# Designing an antibody Fv against a TfoX C-terminal domain-containing protein

Target, from Pseudomonadota: MRNIGKVSRLWLREIEVYNLNDLKACGAIAAYHMIKSIHPNATLNLLWALEGAILDIDWREIPESRKHELSKQLIP

Starting Fv, with VH and VL each numbered sequentially: VH: EVQLVESGGGLVQPGGSLKLSCAASGFIFSNFAMHWVRQASGKGLEWVGRIRLEFQNYATAYAASMRGRLTISRDDSKNTAFLQMNSLKSDDTAMYYCVILGPTKLHQWGQGTLVTVSS VL: DIVMTQSPLSLSVTPGEPASISCRSSQSLEDSDGDQLLEWYLQKPGQSPQPLIYLASLRASGVPDRFSGSGSGTDFTLKIIRVEAEDAGTYYCMQRLSQVYTFGQGTRLEIK

Modelled complex:
């Protein structure tokens, strides 16, 4: 998966996400929350990496409007 | 504290059936795959099968030796996993464990429940 | 199913001396990202198994640094540089590359 390093791959395996199809089925927000519940030190960079992987772009190229939208979804 | 508690073991005749339960507490049960592992007395560990999460439609996988005789299920609202065993044979006699096989943080084994298949 | 073969199946070691356990798989355990999906476990007498090593070489939480894992592909090794009495038990390798996980047959370590 693009944008996903070794540590993040290990974290994704812990929530049963092994490939891109699993990540798309789970969704970036849900995957981030599940990982955060296990690894409290996970940062928003993980969320950007997951979203970028789903969109098939470099996470640094995610539009700021999309990052803003995702941030709103994190607020209960 | 994280706990897994197996139950439902006991003595059963060859050809019989048995349903094991695994009660979980101390963590978000619905976020983890649940595995079953068995160990016959004085023998090695044998992975039996697992059930995945809701977003994967609770997909299961089973060891080849057990395929066709087992059904793993879960009830996330009750924090419980199940192992239904059918057509039991004497070589299925073993301690059965439910397990979270997390590679880094959450790795947990239950205490096990003994299944004895004997006439 | 991937077959995991351990050797030796039993060994007896004097305290303070090294121990080495081999695990061989019937196929490569390297995934598409280059990770080696091999783990090591210790089952002490009368206890449930506990994790030692994941990803072939990374120590699990709380595992002393005298334990190390190495290897890739089909050949893996667990080493204990100075065996202690508390290390007695049965060691298992396990693969998680496939959807069906498999253990090696175990290696019993006795302390002289």
């Amino acid at each position: 998966m693009r944008n996903i390093g070794k540590v993040s791959r290990l974290w994704l395996r812990e929530i049963e996400v092994y490939n891109l199809n699993d990540l798309k089925a789970c969704g970036a927000i849900a995957a981030y929350h599940m990982i955060k519940s296990i690894h409290p030190n996970a940062t928003l960079n993980l969320l950007w990496a997951l979203e970028g992987a789903i969109l098939d772009i470099d996470w640094r190229e995610i539009p700021e409007s999309r990052k803003h939208e995702l941030s709103k979804q994190l607020i209960p | 504290e994280v706990q897994l508690v197996e139950s439902g073991g006991g003595l059963v005749q060859p050809g019989g059936s048995l349903k094991l339960s695994c009660a979980a507490s101390g963590f978000i049960f619905s976020n983890f795959a649940m595995h079953w592992v068995r160990q016959a007395s004085g023998k090695g560990l044998e992975w039996v099968g697992r059930i995945r999460l809701e977003f994967q439609n609770y997909a299961t996988a089973y060891a080849a030796s057990m395929r066709g005789r087992l059904t793993i299920s879960r009830d996330d609202s009750k924090n419980t996993a199940f192992l239904q065993m059918n057509s039991l044979k004497s070589d299925d006699t073993a301690m059965y464990y439910c397990v979270i096989l997390g590679p880094t943080k959450l790795h947990q084994w239950g205490q096990g429940t003994l299944v004895t298949v004997s006439s | 199913d991937i077959v995991m073969t351990q050797s030796p199946l039993s060994l007896s070691v004097t305290p303070g001396e090294p121990a080495s356990i081999s695990c061989r798989s019937s196929q490569s355990l390297e995934d598409s990202d280059g990770d080696q999906l091999l783990e090591w476990y210790l089952q002490k007498p009368g206890q449930s198994p506990q994790p030692l090593i994941y990803l072939a070489s990374l120590r699990a939480s709380g595992v002393p640094d005298r334990f190390s894992g190495s290897g890739s592909g089909t050949d893996f090794t667990l080493k204990i540089i100075r065996v202690e009495a508390e290390d007695a038990g049965t060691y298992y390798c396990m693969q998680r590359l496939s959807q069906v996980y498999t253990f090696g047959q175990g290696t019993r370590l006795e302390i002289k």

All structures and outcomes here are computed predictions, untested by experiment.

## 1. VH F55S

Q: Is complex formation favoured or disfavoured by VH F55S?

A: Disfavoured, the prediction says. In CDR-H2, F55 lies against target V17, A25 and C26, a hydrophobic patch. Small, polar serine makes no lasting contact, probably leaving the patch uncovered, and VH L53 also loses target E16. The starting design remains the current lead.

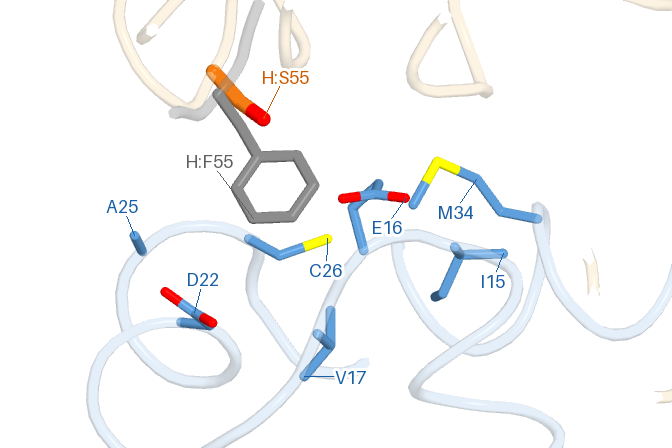
VH F55S near target V17, A25 and C26, with the old side chain gray, the new one orange and target residues blue. Throughout, dashed lines are the polar contacts of just the one model drawn; some don't hold up in repeat predictions, and the text doesn't count them.

## 2. VH I28L/F55A

Q: Does VH I28L/F55A damage the interface?

A: Yes, predicted binding suffers. Alanine is nonpolar but only grazes target A25, suggesting that position 55 needs size too. In CDR-H1, L28 loses the faint contact I28 had with target S37. Neither mutation is kept.

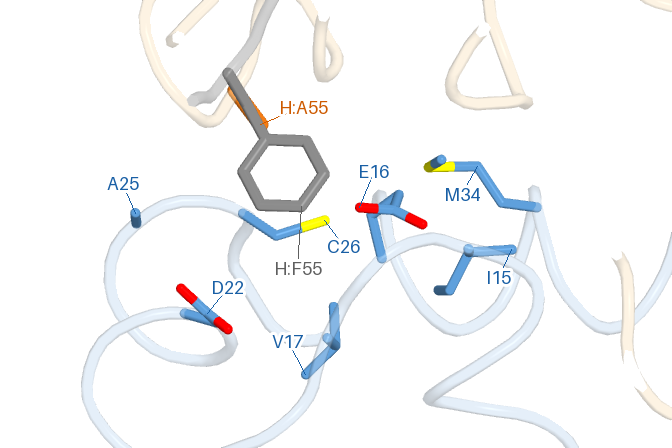
VH F55A near target V17, A25 and C26.

## 3. VH R52F/F55W

Q: What is the expected outcome of VH R52F/F55W?

A: Binding is likely impaired relative to the current lead. In CDR-H2, R52 forms salt bridges with target E16 and D22, hydrogen-bonds to the E16 backbone and rests against Y18. Phenylalanine keeps only a nonpolar contact with E16. W55 still covers the hydrophobic patch, so the lost charge pairing is a plausible cause, though the tryptophan may contribute. Both are dropped.

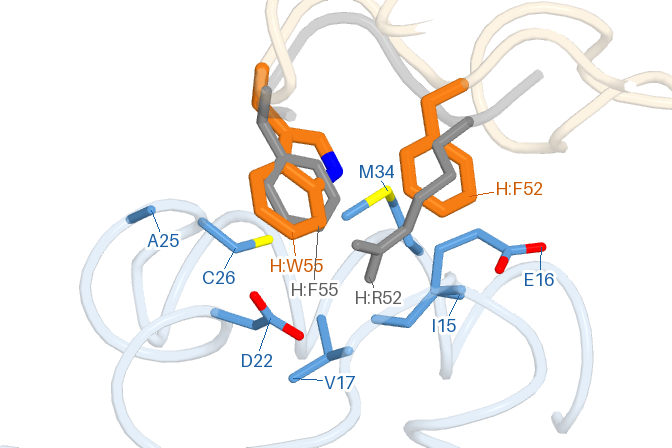
VH R52F/F55W near target E16, V17, D22, A25 and C26.

## 4. VH I28N

Q: How would affinity compare if only VH I28N were introduced?

A: Predicted affinity is roughly unchanged. Isoleucine merely brushes target S37 and asparagine makes no steady contact, so this position seems peripheral. The current lead keeps I28.

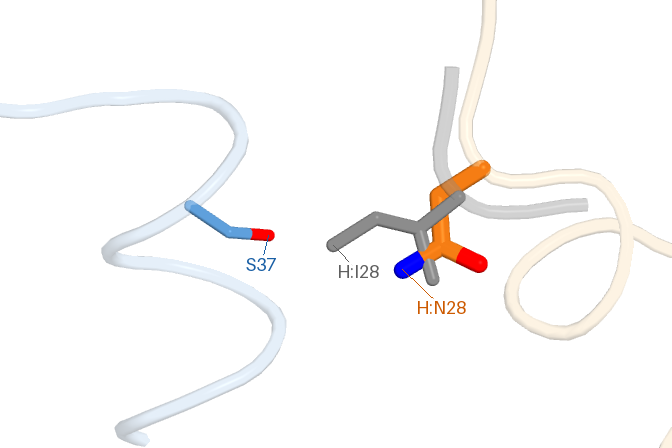
VH I28N near target S37.

## 5. VH F32L/M34I

Q: Should I prioritize VH F32L/M34I?

A: Yes, predicted binding rises. In CDR-H1, F32 sat against target I38, while the smaller leucine only skims E14 and I38. VH position 34 has no steady target contact in either form. VH N31 gains a hydrogen bond to target S37, perhaps because the loop settles differently, but the contacts explain little else. This variant becomes the current lead.

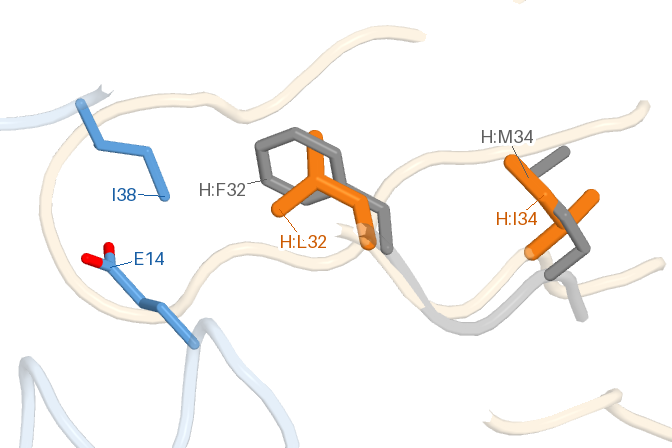
VH F32L/M34I near target E14 and I38.

## 6. VH R52K/F55H

Q: Does VH R52K/F55H make this a weaker binder?

A: Yes, much weaker in the prediction. Lysine keeps the charge but loses arginine's salt bridges and backbone hydrogen bond, hardly reaching target E16 and Y18. H55 hydrogen-bonds to the target I15 backbone and meets C26 and M34, but leaves V17 and A25. Arginine's broad guanidinium group and phenylalanine's nonpolar ring may both be missed. The pair is discarded.

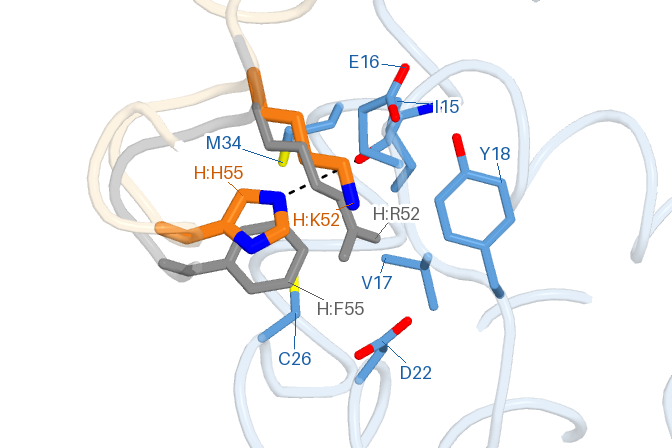
VH R52K/F55H near target I15, E16, Y18, D22 and C26.

## 7. VL L37Y

Q: Does VL L37Y favour or disfavour the complex?

A: It is predicted to disfavour it. Leucine and tyrosine at this CDR-L1 position both lie against target R13, and VH T104 gains contact with target E14. The contacts do not explain the decline. L37 stays.

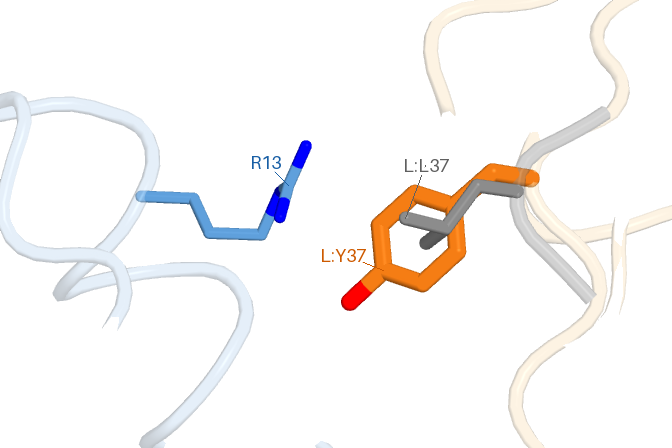
VL L37Y beside target R13.

## 8. VH F55L

Q: Can you tell me whether VH F55L harms the interface?

A: Yes, binding likely suffers. Leucine retains target C26 but loses V17 and A25. Hydrophobicity alone seems insufficient, as a branched side chain covers less of this patch than the flat ring. F55 stays.

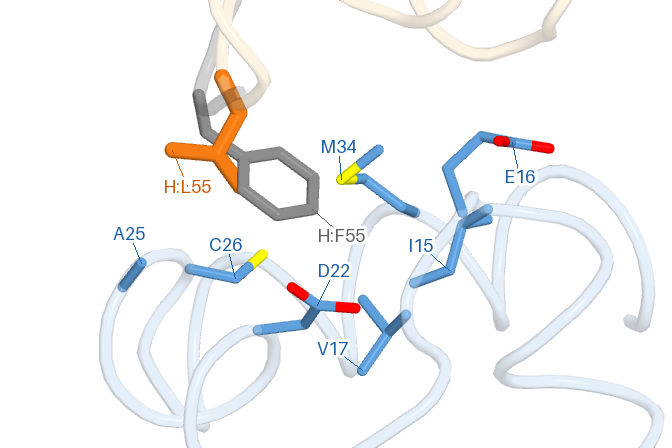
VH F55L near target V17, A25 and C26.

## 9. VH N31I/K105Y

Q: What binding outcome is expected from VH N31I/K105Y?

A: Likely an improvement on the current lead. I31 gives up the hydrogen bond to target S37 but stays against M34, a suitable nonpolar partner. In CDR-H3, Y105 keeps lysine's backbone hydrogen bond to target E14 and its contact with I38, trading H39 for closer packing with E14. VH L32 and the VH L106 backbone also engage E14, and VH F55 reaches target M34. Snugger packing may explain the gain, though neither mutation can be credited alone. Both enter the current lead.

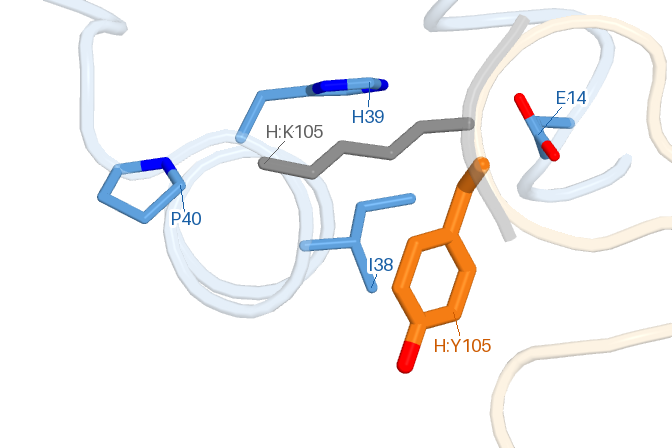
VH K105Y near target E14, I38 and H39.

## 10. VL D33M/D35Q

Q: Imagine the current lead with VL D33M/D35Q. How would its affinity compare?

A: Predicted affinity is lower. Both CDR-L1 aspartates face target R9. M33 still contacts R9 but loses a hydrogen bond to the target M1 backbone, and Q35 loses the salt bridge to R9. VL D31 pairs with R9 instead, apparently without making up for the removed negative charge. VH L32 and L106 also let go of target E14. The aspartates are retained.

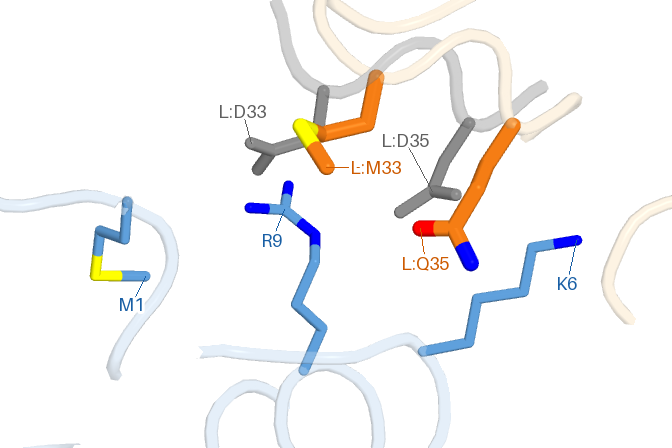
VL D33M/D35Q near target M1, K6 and R9.

## 11. VH P103I

Q: Is VH P103I worth prioritizing?

A: Yes, binding is predicted to rise. Proline in CDR-H3 rests against target E14, whereas isoleucine forms a backbone hydrogen bond with it. Proline lacks a backbone NH, so the benefit may come from the main chain more than the side chain. The gain comes although VL L55 loses target K6 and VL Y101 loses its hydrogen bond to target Y18. This variant is now the current lead.

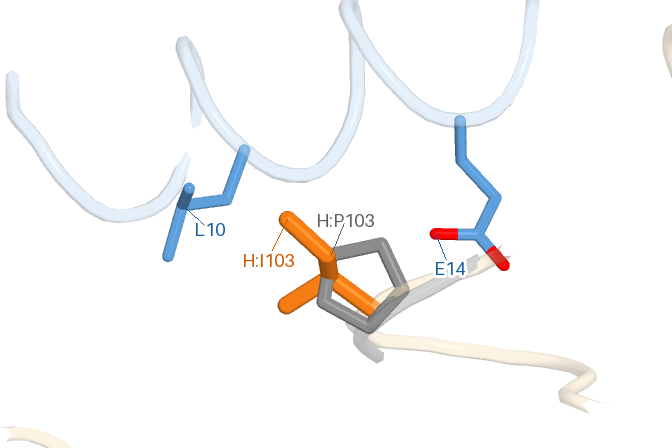
VH P103I near target L10 and E14.

## 12. VH I31T/F55I

Q: Does VH I31T/F55I weaken binding?

A: Yes, the predicted loss is large. I31 nestles among target I15, M34 and I38, which the smaller, more polar threonine only grazes. I55 holds target C26 and M34 but, like leucine, misses V17 and A25. The salt bridge from VL D33 to target R9 also disappears. Thinner hydrophobic packing at both sites probably adds up, and neither mutation is kept.

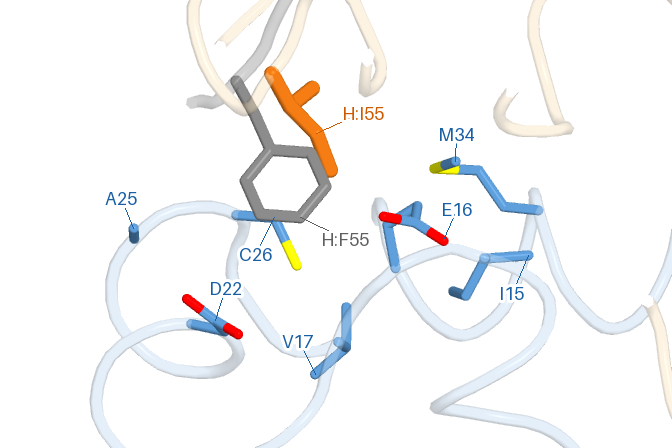
VH F55I near target V17, A25, C26 and M34.

## 13. VH Y105R/VL D31E

Q: Is complex formation favoured or disfavoured by VH Y105R/VL D31E?

A: Strongly disfavoured, by prediction. R105 keeps the backbone hydrogen bond to target E14, adds one to the I38 backbone and meets H39, but loses the ring's packing with E14 and I38. VH I103 gains contacts while VH L32, L53 and F55 lose some. VL position 31 stays at the fringe, near target R13. The missing ring is a plausible cause, though it is not isolated. The current lead stands.

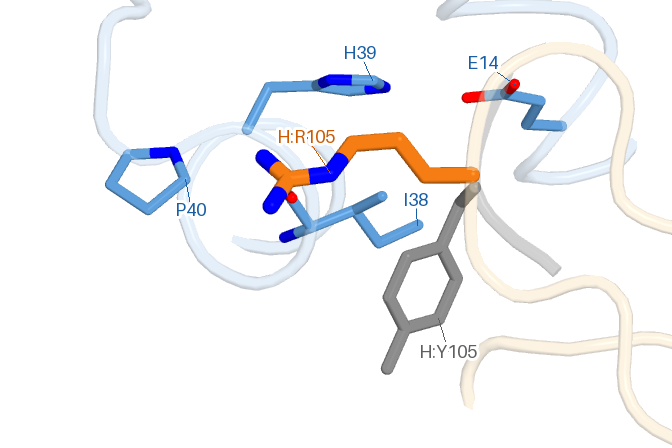
VH Y105R near target E14, I38 and H39.

## 14. VH I103P/Y105K

Q: Would VH I103P/Y105K damage the interface?

A: Yes, binding likely suffers with these starting residues restored. Proline contacts target L10 and E14 but forfeits the backbone hydrogen bond. Lysine regains target H39 and gives up packing with E14. This fits the idea that close engagement of E14 matters, without showing each mutation's share. I103 and Y105 remain.

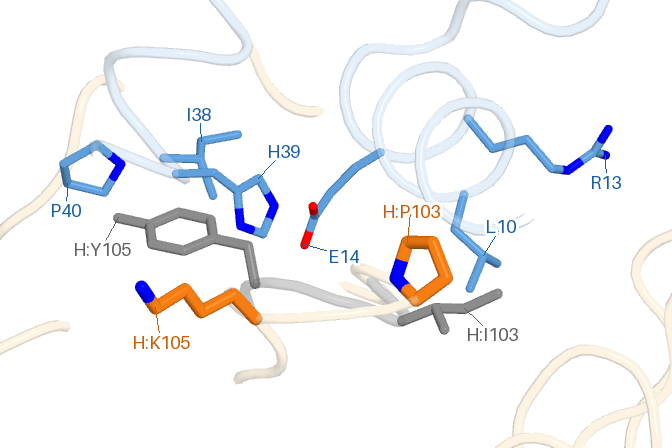
VH I103P/Y105K near target L10, E14, I38 and H39.

## 15. VH L53F

Q: What is the expected outcome of VH L53F?

A: Binding is likely far poorer than the current lead's. In CDR-H2, phenylalanine keeps leucine's contacts with target I15 and E16 and adds M34. However, VH R52 loses its hydrogen bond to the target E16 backbone, VH F55 leaves target V17, and VH L32 leaves target E14. The bulkier ring probably displaces its neighbours. L53 stays.

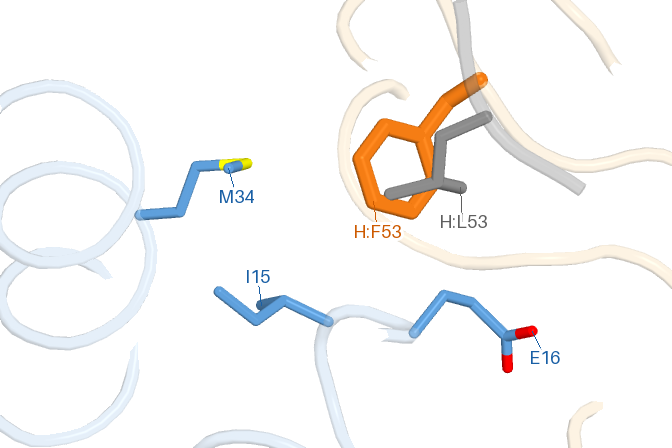
VH L53F near target I15, E16 and M34.

## The best design

Variant 11 is the best overall, carrying VH N31I/F32L/M34I/P103I/K105Y. It is predicted to bind far better than the starting design, with a confidently modelled interface.

Final sequence: VH: EVQLVESGGGLVQPGGSLKLSCAASGFIFSILAIHWVRQASGKGLEWVGRIRLEFQNYATAYAASMRGRLTISRDDSKNTAFLQMNSLKSDDTAMYYCVILGITYLHQWGQGTLVTVSS VL: DIVMTQSPLSLSVTPGEPASISCRSSQSLEDSDGDQLLEWYLQKPGQSPQPLIYLASLRASGVPDRFSGSGSGTDFTLKIIRVEAEDAGTYYCMQRLSQVYTFGQGTRLEIK

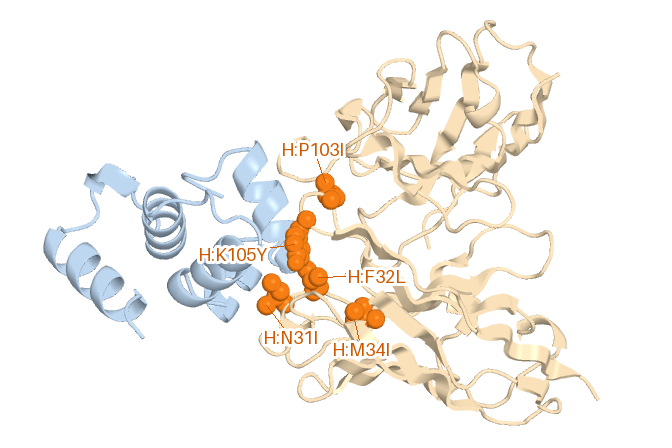
The final complex, with the target pale blue, the binder pale orange and side chains that differ from the start as orange spheres.

## What this target wants

The predictions favour an interface carried mainly by VH. In CDR-H2, they favour arginine at 52 for target E16 and D22, leucine at 53, and phenylalanine at 55 across target V17, A25, C26 and M34. In CDR-H1, they favour hydrophobic I31 against target I15, M34 and I38, with VH L32 and I34 adopted as a pair.

Target E14 anchors CDR-H3 through backbone hydrogen bonds with VH 103 to 106. Here the predictions favour isoleucine over proline at 103 and, less certainly, tyrosine over a basic residue at 105. On VL, they favour aspartates at 33 and 35 facing target R9, and leucine at 37 against target R13.

They argue against small or aliphatic residues at VH 55, phenylalanine at VH 53 and tyrosine at VL 37. Replacing VH R52 or neutralizing the VL aspartates also looks unfavourable, though these were only tried as double mutations.